Client: The target is a DUF7344 domain-containing protein from unclassified Halobacteriales.

Target sequence: MSAKSSTDNATQPAETIRIPKDDAFHILQTKRRRAVIRYILARDDRDKFRMRDMVEEIAAWEYDTTIAELTSQERQRVYIALYQNHLPKLDEHDIVEYNRARGFVRPLPPIALFAPYVEEGLDVGVDLTHDSEAGQDSSRVESLFGRLFG

Starting minibinder: SPFEKLSTEQLEEIAEGLLEIRKIHKEKYGPNEELDAVIYEILFILIYRAEDTGDEEAMAKYLGYYEKLQQ

Co-folded model of the target and the binder:
Amino acid sequence: MSAKSSTDNATQPAETIRIPKDDAFHILQTKRRRAVIRYILARDDRDKFRMRDMVEEIAAWEYDTTIAELTSQERQRVYIALYQNHLPKLDEHDIVEYNRARGFVRPLPPIALFAPYVEEGLDVGVDLTHDSEAGQDSSRVESLFGRLFG
Amino acid sequence: SPFEKLSTEQLEEIAEGLLEIRKIHKEKYGPNEELDAVIYEILFILIYRAEDTGDEEAMAKYLGYYEKLQQ
Repeated sequence: MSAKSSTDNATQPAETIRIPKDDAFHILQTKRRRAVIRYILARDDRDKFRMRDMVEEIAAWEYDTTIAELTSQERQRVYIALYQNHLPKLDEHDIVEYNRARGFVRPLPPIALFAPYVEEGLDVGVDLTHDSEAGQDSSRVESLFGRLFG
Repeated sequence: SPFEKLSTEQLEEIAEGLLEIRKIHKEKYGPNEELDAVIYEILFILIYRAEDTGDEEAMAKYLGYYEKLQQ
């Protein structure tokens, strides 16, 4: 388990969930990492995920195909990237708990902060869906991002 | 898959042998997609067996096989 930030002194009556802005940007810049977060957030009926199941759905999305049509090479490419890079990165920032040896992923509370930024239609970590006041959209988005990631 | 009936030791021997053949074949004749597909199928089984048992040492070996497939 390991490089999790656990410097919280549990003396607080309420939890403060924060991630530094540079870390949030880094996490959000990769399509595949966004797809992982999106996969987990879409499935609120469980709190533990098998990595191999995530690989199937993410690979089908990435290669624009069905799970039945995926090749072993396509599966392995996504598996290795998640195993070596993306899941360890999310674990390092306390977004998930990743049991690497056994291939299980458990979401942690900070993952919820990413929900506005991981929709499939978005290219960047900016919330493009909002109520309609055109003149303030950029300022609201910047303000929201600053509050969620600081 | 006929490979799923084989022991992990047998699959490792086959994968290592096929990786060696692949290296020689690619140098002389270029890549062979059917050979690669067979190796990926074996690797897929090996990786999932290592995951099922939590065998990180085996997993590291199989990541090494995967790296050879990228060359």

Consultant: Every structure and effect here is a computed prediction, unconfirmed by experiment.

Client: What happens with tyrosine in place of Glu51 and glutamate in place of Asp52, in the binder's second helix?

Consultant: Computed binding goes down sharply, and no reliable pose emerges. Both original residues form salt bridges with the target's Arg52. Tyrosine removes a charge and glutamate lengthens a side chain, so either could upset that pairing.

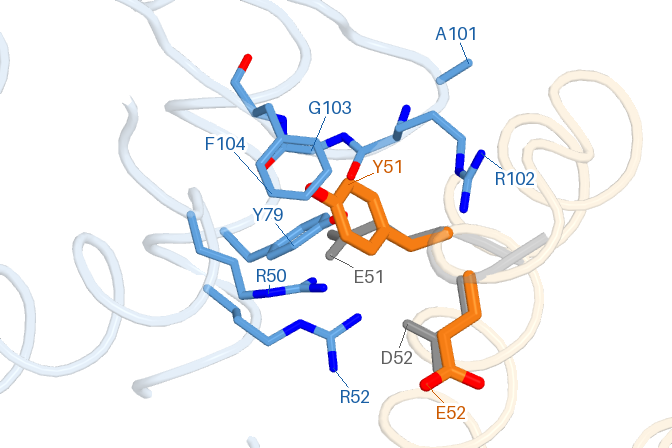
Tyrosine at 51 and glutamate at 52, overlaid on the earlier pose near target Arg52 and Tyr79, with old side chains gray, new ones orange and target residues blue. In every panel, a dashed line is a polar contact in that particular model; the description keeps to bonds found in a majority of the models.

Client: And valine in place of Leu43, with tyrosine in place of Ala50?

Consultant: This mutant is a far poorer predicted binder, with no dependable placement. Leu43 only grazes the target's Gln76, and Ala50 its Ala101, so lost contacts explain little. Valine's weak helix preference or tyrosine's bulk might be responsible.

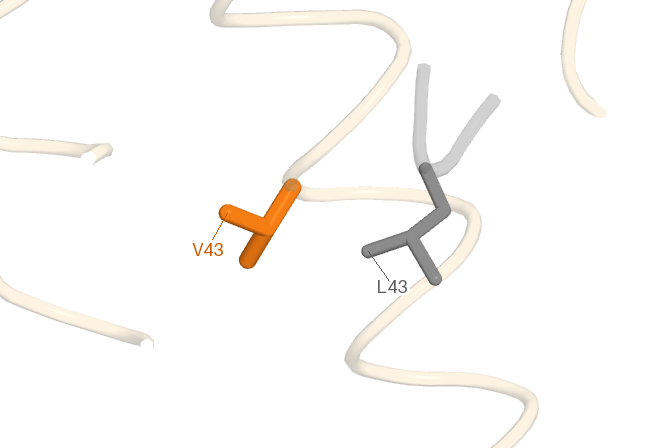
Valine in place of Leu43, with no target residue near enough to draw.

Client: In the third helix, what about lysine in place of Glu56 and glutamate in place of Leu63?

Consultant: The pair is predicted to diminish binding greatly, leaving the pose uncertain. Leu63 rests against the target's Ile80, Tyr83 and Gln84, a largely nonpolar patch likely to disfavor a charge. The charge reversal beside its Ala101 may also hurt.

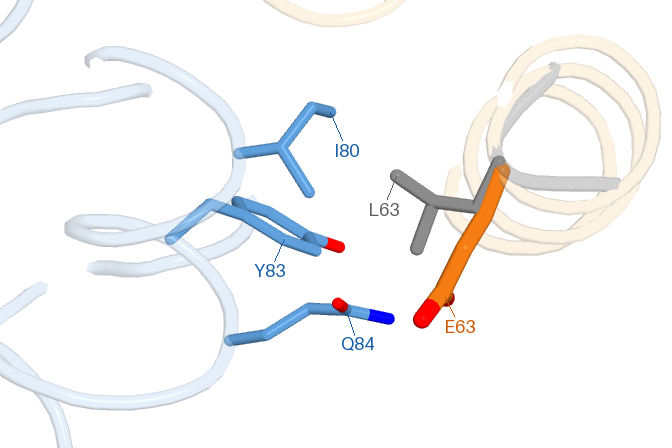
Glutamate in place of Leu63, overlaid on the earlier pose by target Ile80, Tyr83 and Gln84.

Client: Glycine in place of Phe44, in the second helix?

Consultant: It is predicted to bind much worse, with no trustworthy pose. Phe44 lies against the target's Arg75 and Gln76. Glycine removes that packing and may loosen the helix.

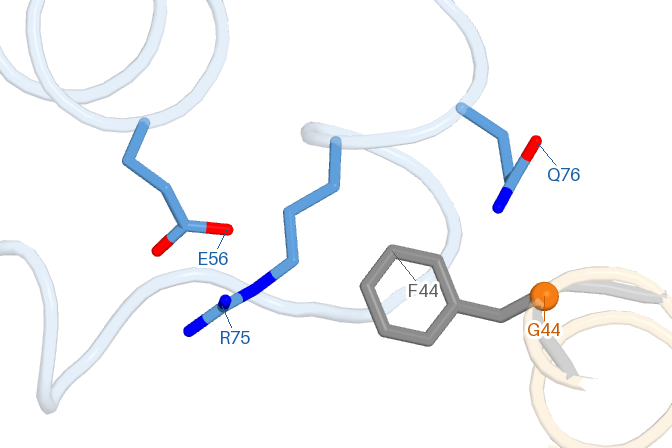
Glycine in place of Phe44, overlaid on the earlier pose by target Arg75 and Gln76.

Client: How about tryptophan in place of Phe44, with isoleucine in place of Leu63?

Consultant: Computed binding goes up, and this mutant becomes the current lead. The larger ring keeps the target's Arg75 and Gln76 and reaches its Tyr79, which the binder's Tyr48 stops touching. Isoleucine keeps leucine's partners. Broader aromatic packing may help, but neither replacement is isolated.

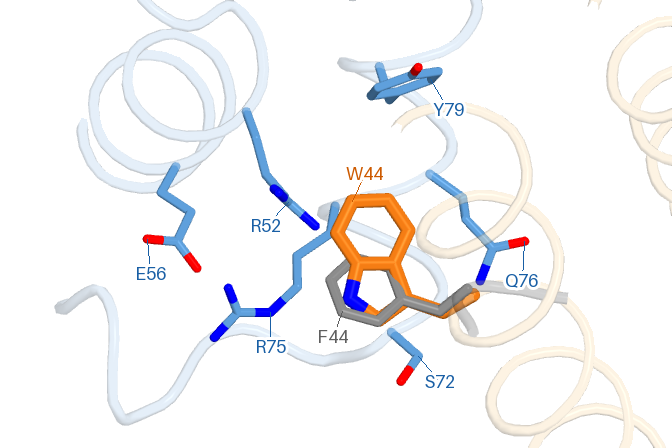
Tryptophan in place of Phe44, near target Arg75, Gln76 and Tyr79.

Client: On that lead, what of glutamate in place of Gln10 and methionine in place of Ile47?

Consultant: It is a much poorer predicted binder. Position 10, in the first helix, stays off the target. Methionine keeps the target's Tyr79 but trades Gln76 for Ile80. The binder's Trp44 also leaves Gln76, and its Tyr40 loses a backbone hydrogen bond there, suggesting a shifted fit.

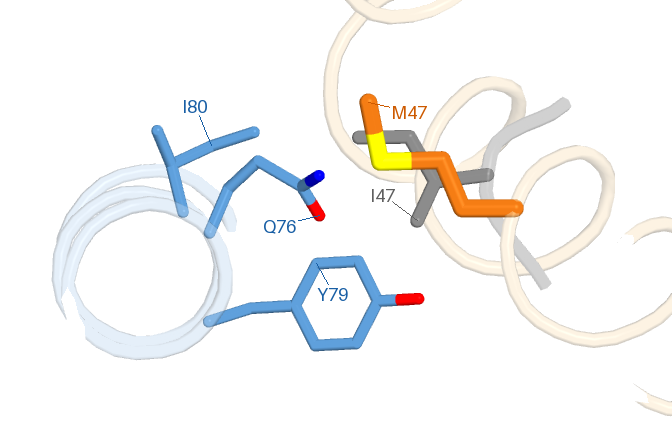
Methionine in place of Ile47, near target Gln76, Tyr79 and Ile80.

Client: Asparagine in place of both Tyr40 and Glu56?

Consultant: Computed binding goes down steeply, and no convincing pose remains. In the current lead, Tyr40 packs against the target's Gln73, while Glu56 forms a salt bridge with its Arg100. Losing ring and charge together may weaken both ends of the interface.

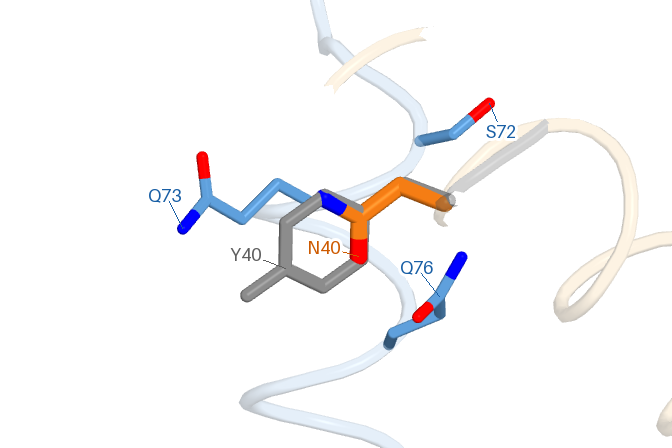
Asparagine in place of Tyr40, with target Ser72, Gln73 and Gln76.

Client: What does glutamine in place of Glu56 do alone?

Consultant: It is predicted to bind worse. Glutamine still touches the target's Ala101 but loses the salt bridge to Arg100. Since the shapes are similar, the charge probably matters.

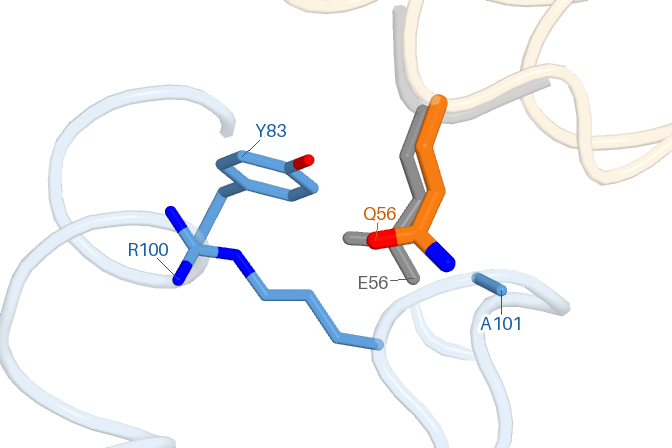
Glutamine in place of Glu56, near target Arg100 and Ala101.

Client: And asparagine in place of Leu43?

Consultant: That is predicted to boost binding greatly, and it joins the current lead. Leucine merely packs against the target's Gln76, whereas asparagine hydrogen-bonds to it. Amides can both donate and accept hydrogen bonds, which likely makes them good partners here.

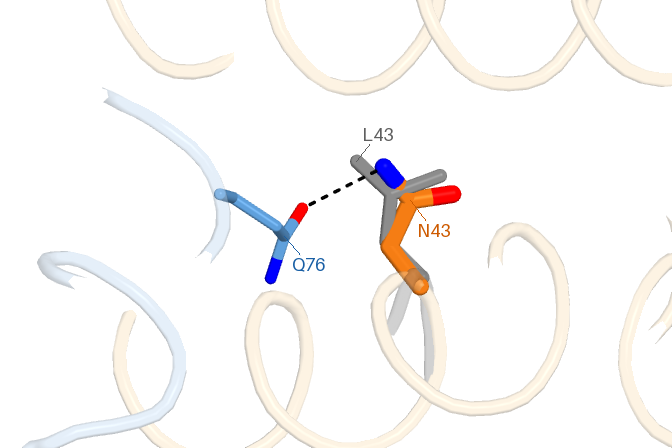
Asparagine in place of Leu43, beside target Gln76.

Client: Isoleucine in place of Ala15, in the first helix?

Consultant: Computed binding is essentially unchanged. Neither side chain makes lasting contact with the target, and the replacement is not kept.

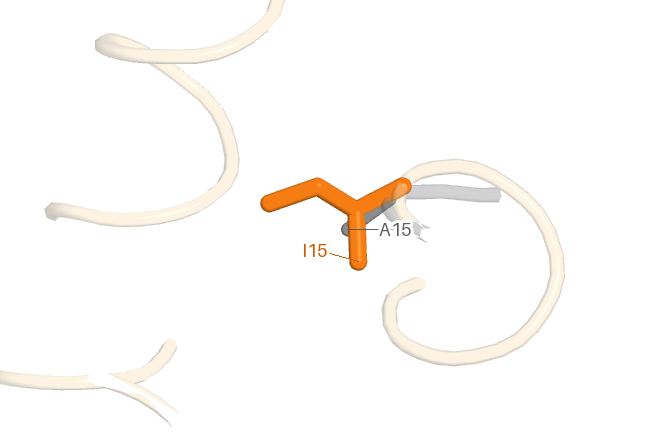
Isoleucine in place of Ala15, with no target residue close enough to show.

Client: Threonine in place of Glu41, in the second helix?

Consultant: It is predicted to bind about as well, so the current lead stays. Both residues just brush the target's Ser72, suggesting the charge contributes little.

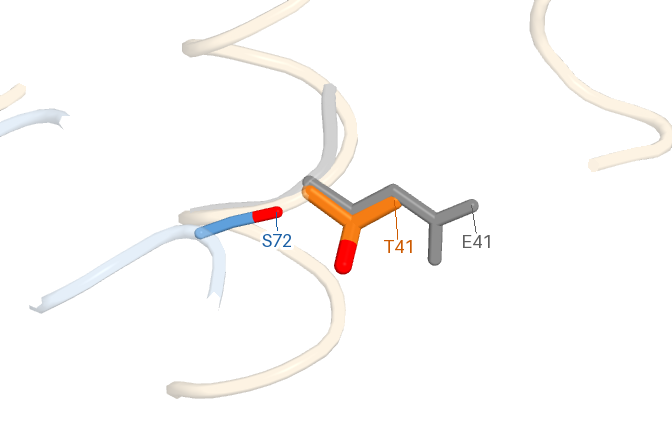
Threonine in place of Glu41, near target Ser72.

Client: What about glutamine in place of Glu41, with histidine in place of Asn43?

Consultant: Together they are predicted to diminish binding severely. Glutamine still skims the target's Ser72, but histidine loses the hydrogen bond to Gln76. That loss is the likelier cause, given that position 41 tolerates threonine.

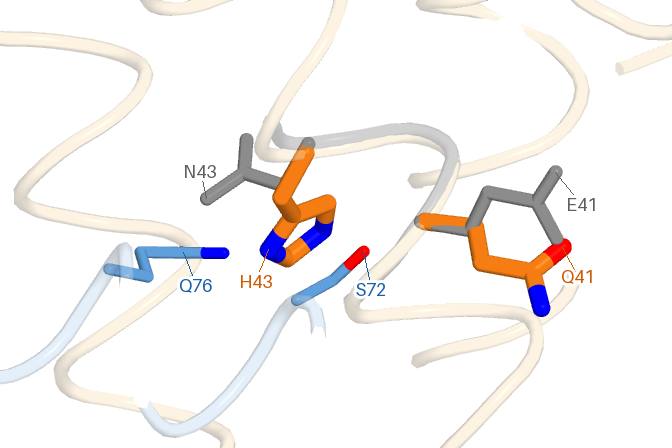
Histidine at 43 and glutamine at 41, with target Ser72 and Gln76.

Client: Suppose isoleucine in place of Ala15 comes with methionine in place of Ile47?

Consultant: Computed binding holds about level, and neither is kept. Position 15 remains off the interface. This time methionine retains the target's Gln76 and Tyr79 while adding Ile80. The earlier drop may therefore involve Glu10 or the lead of that time, which lacks Asn43.

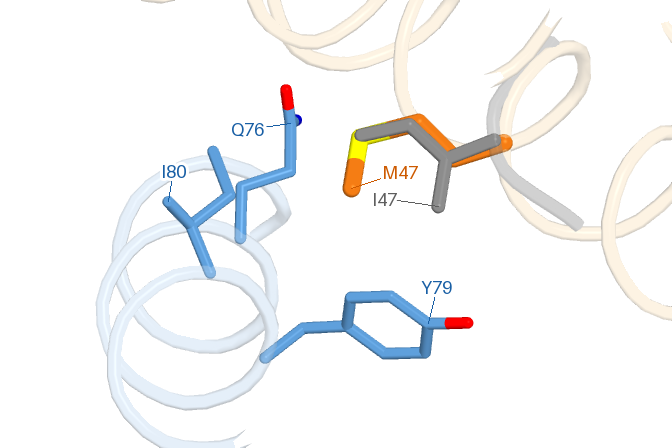
Methionine in place of Ile47, beside target Gln76, Tyr79 and Ile80.

Client: Tryptophan in place of Tyr48?

Consultant: It is a comparable predicted binder, so tyrosine stays. Tryptophan loses the hydrogen bond to the target's Arg52 but still lies against it. An aromatic face may be enough there.

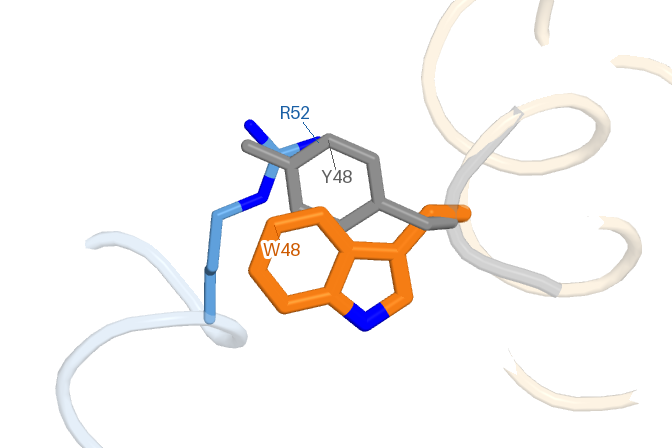
Tryptophan in place of Tyr48, beside target Arg52.

Client: Aspartate in place of both Asn43 and Glu56?

Consultant: Computed binding goes down a long way. Asp43 loses the hydrogen bond to the target's Gln76, perhaps because it cannot donate as asparagine does. The shorter Asp56 hardly reaches the target's Ala101 and Tyr83. Either could contribute.

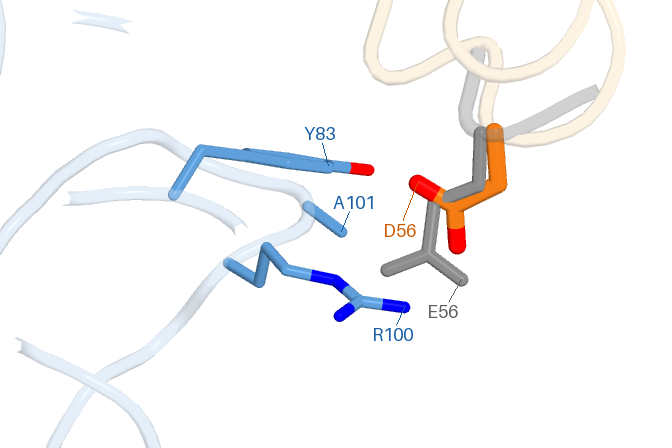
Aspartate in place of Glu56, near target Tyr83, Arg100 and Ala101.

Client: And asparagine in place of Tyr40 by itself?

Consultant: This mutant is a poorer predicted binder. It still contacts the target's Ser72 and Gln73, but exchanges a hydrogen bond to Gln73 for one to Gln76. The new bond apparently cannot make up for the old one and the ring's surface.

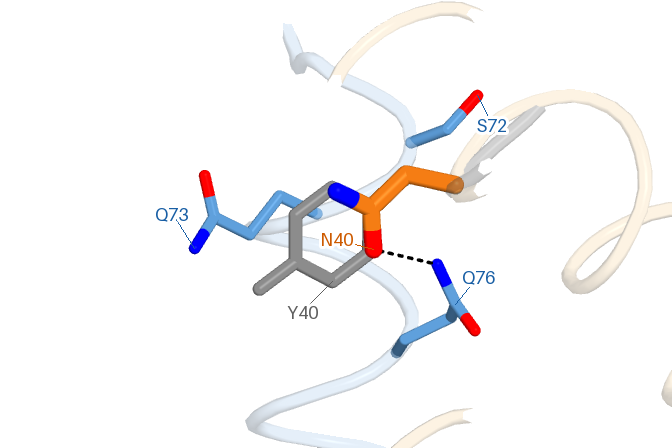
Asparagine in place of Tyr40, near target Ser72, Gln73 and Gln76.

Client: Methionine in place of Ile47, with alanine in place of Glu67 in the third helix?

Consultant: Computed binding scarcely moves, and the current lead stands. Methionine again adds the target's Ile80, while alanine gives up a faint touch on its Gln84. Neither contact seems decisive.

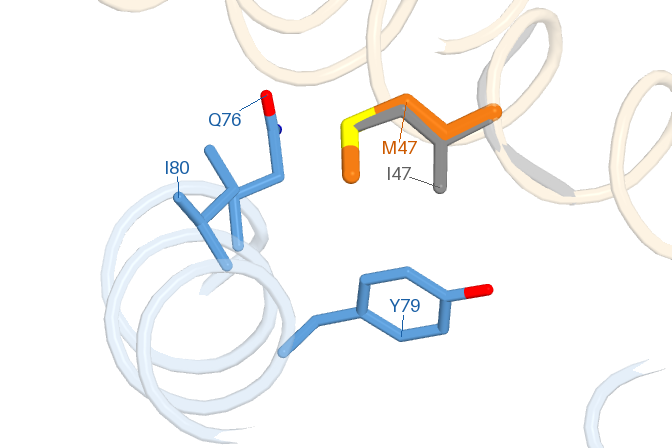
Methionine in place of Ile47, with target Gln76, Tyr79 and Ile80.

Client: Methionine in place of both Ile63 and Tyr66?

Consultant: The mutant is predicted to bind far worse. Met63 trades the target's Gln84 for Tyr79, and Met66 loses its Arg77. The binder's Glu67 gains a hydrogen bond to Gln84, but Tyr40 loses its bond to Gln73. Flexible chains may pack less firmly around the target's Ile80.

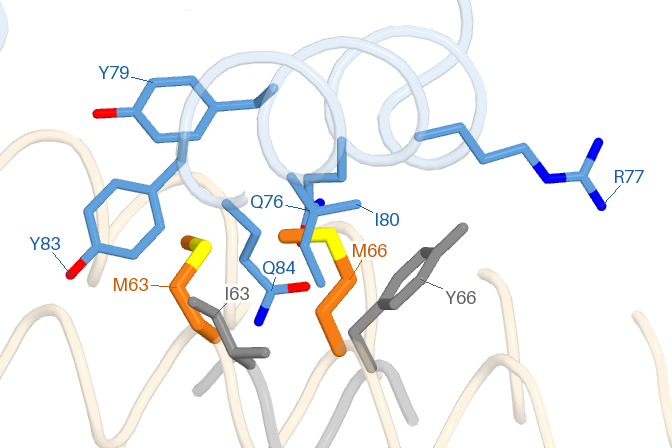
Methionines in place of Ile63 and Tyr66, near target Arg77, Ile80, Tyr83 and Gln84.

Client: Serine in place of Trp44?

Consultant: That is predicted to diminish binding. Tryptophan covers the target's Arg75, Gln76 and Tyr79, whereas serine only grazes Ser72 and Gln76. The binder's Tyr48 picks up Tyr79, apparently without making good the loss. As with glycine, a small residue seems inadequate.

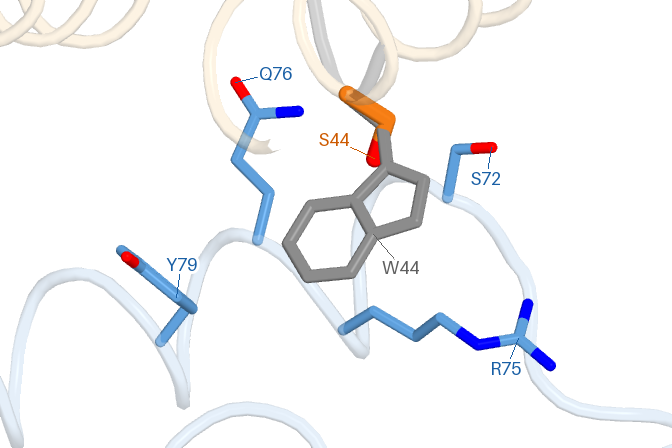
Serine in place of Trp44, near target Ser72, Arg75, Gln76 and Tyr79.

Client: Which design comes out best overall?

Consultant: The one carrying Asn43, Trp44 and Ile63. It is a far better predicted binder than the start, with a confidently modelled interface.

Final sequence: SPFEKLSTEQLEEIAEGLLEIRKIHKEKYGPNEELDAVIYEINWILIYRAEDTGDEEAMAKYIGYYEKLQQ

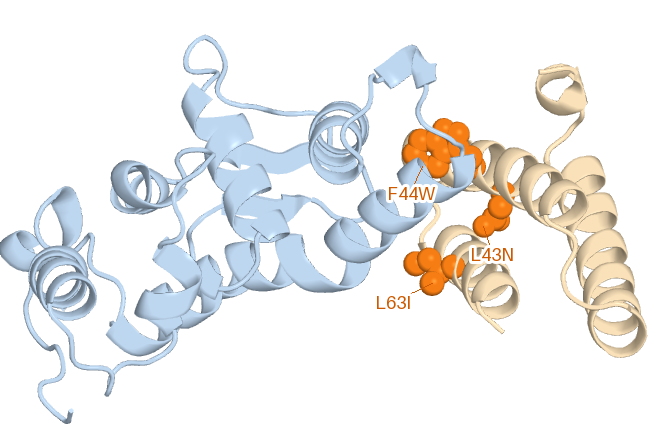
The final complex, with target pale blue, binder pale orange and side chains that differ from the start as orange spheres.

Client: So what does this target want from a binder?

Consultant: The predictions favor close packing along the target's helix from Ser72 to Gln84, with precise polar contacts. On the binder's second helix, that means tyrosine at 40 by Gln73, asparagine at 43 bonding to Gln76, a large aromatic at 44 and a hydrophobic residue at 47 against Tyr79. An aromatic at 48 and the acidic Glu51 and Asp52 meet the target's Arg52, with the acids also reaching Arg50.

On the third helix, they favor keeping Glu56 near the target's Arg100 and Ala101, and Met59, Ile63 and Tyr66 over its Tyr79, Ile80 and Tyr83. Binder positions 15, 41 and 67 look tolerant.

They argue against shrinking 40 or 44, or neutralizing 56. Histidine or aspartate at 43, a charge at 63, methionines at 63 and 66, and altering the acidic pair also look unfavorable, though that evidence comes only from paired replacements.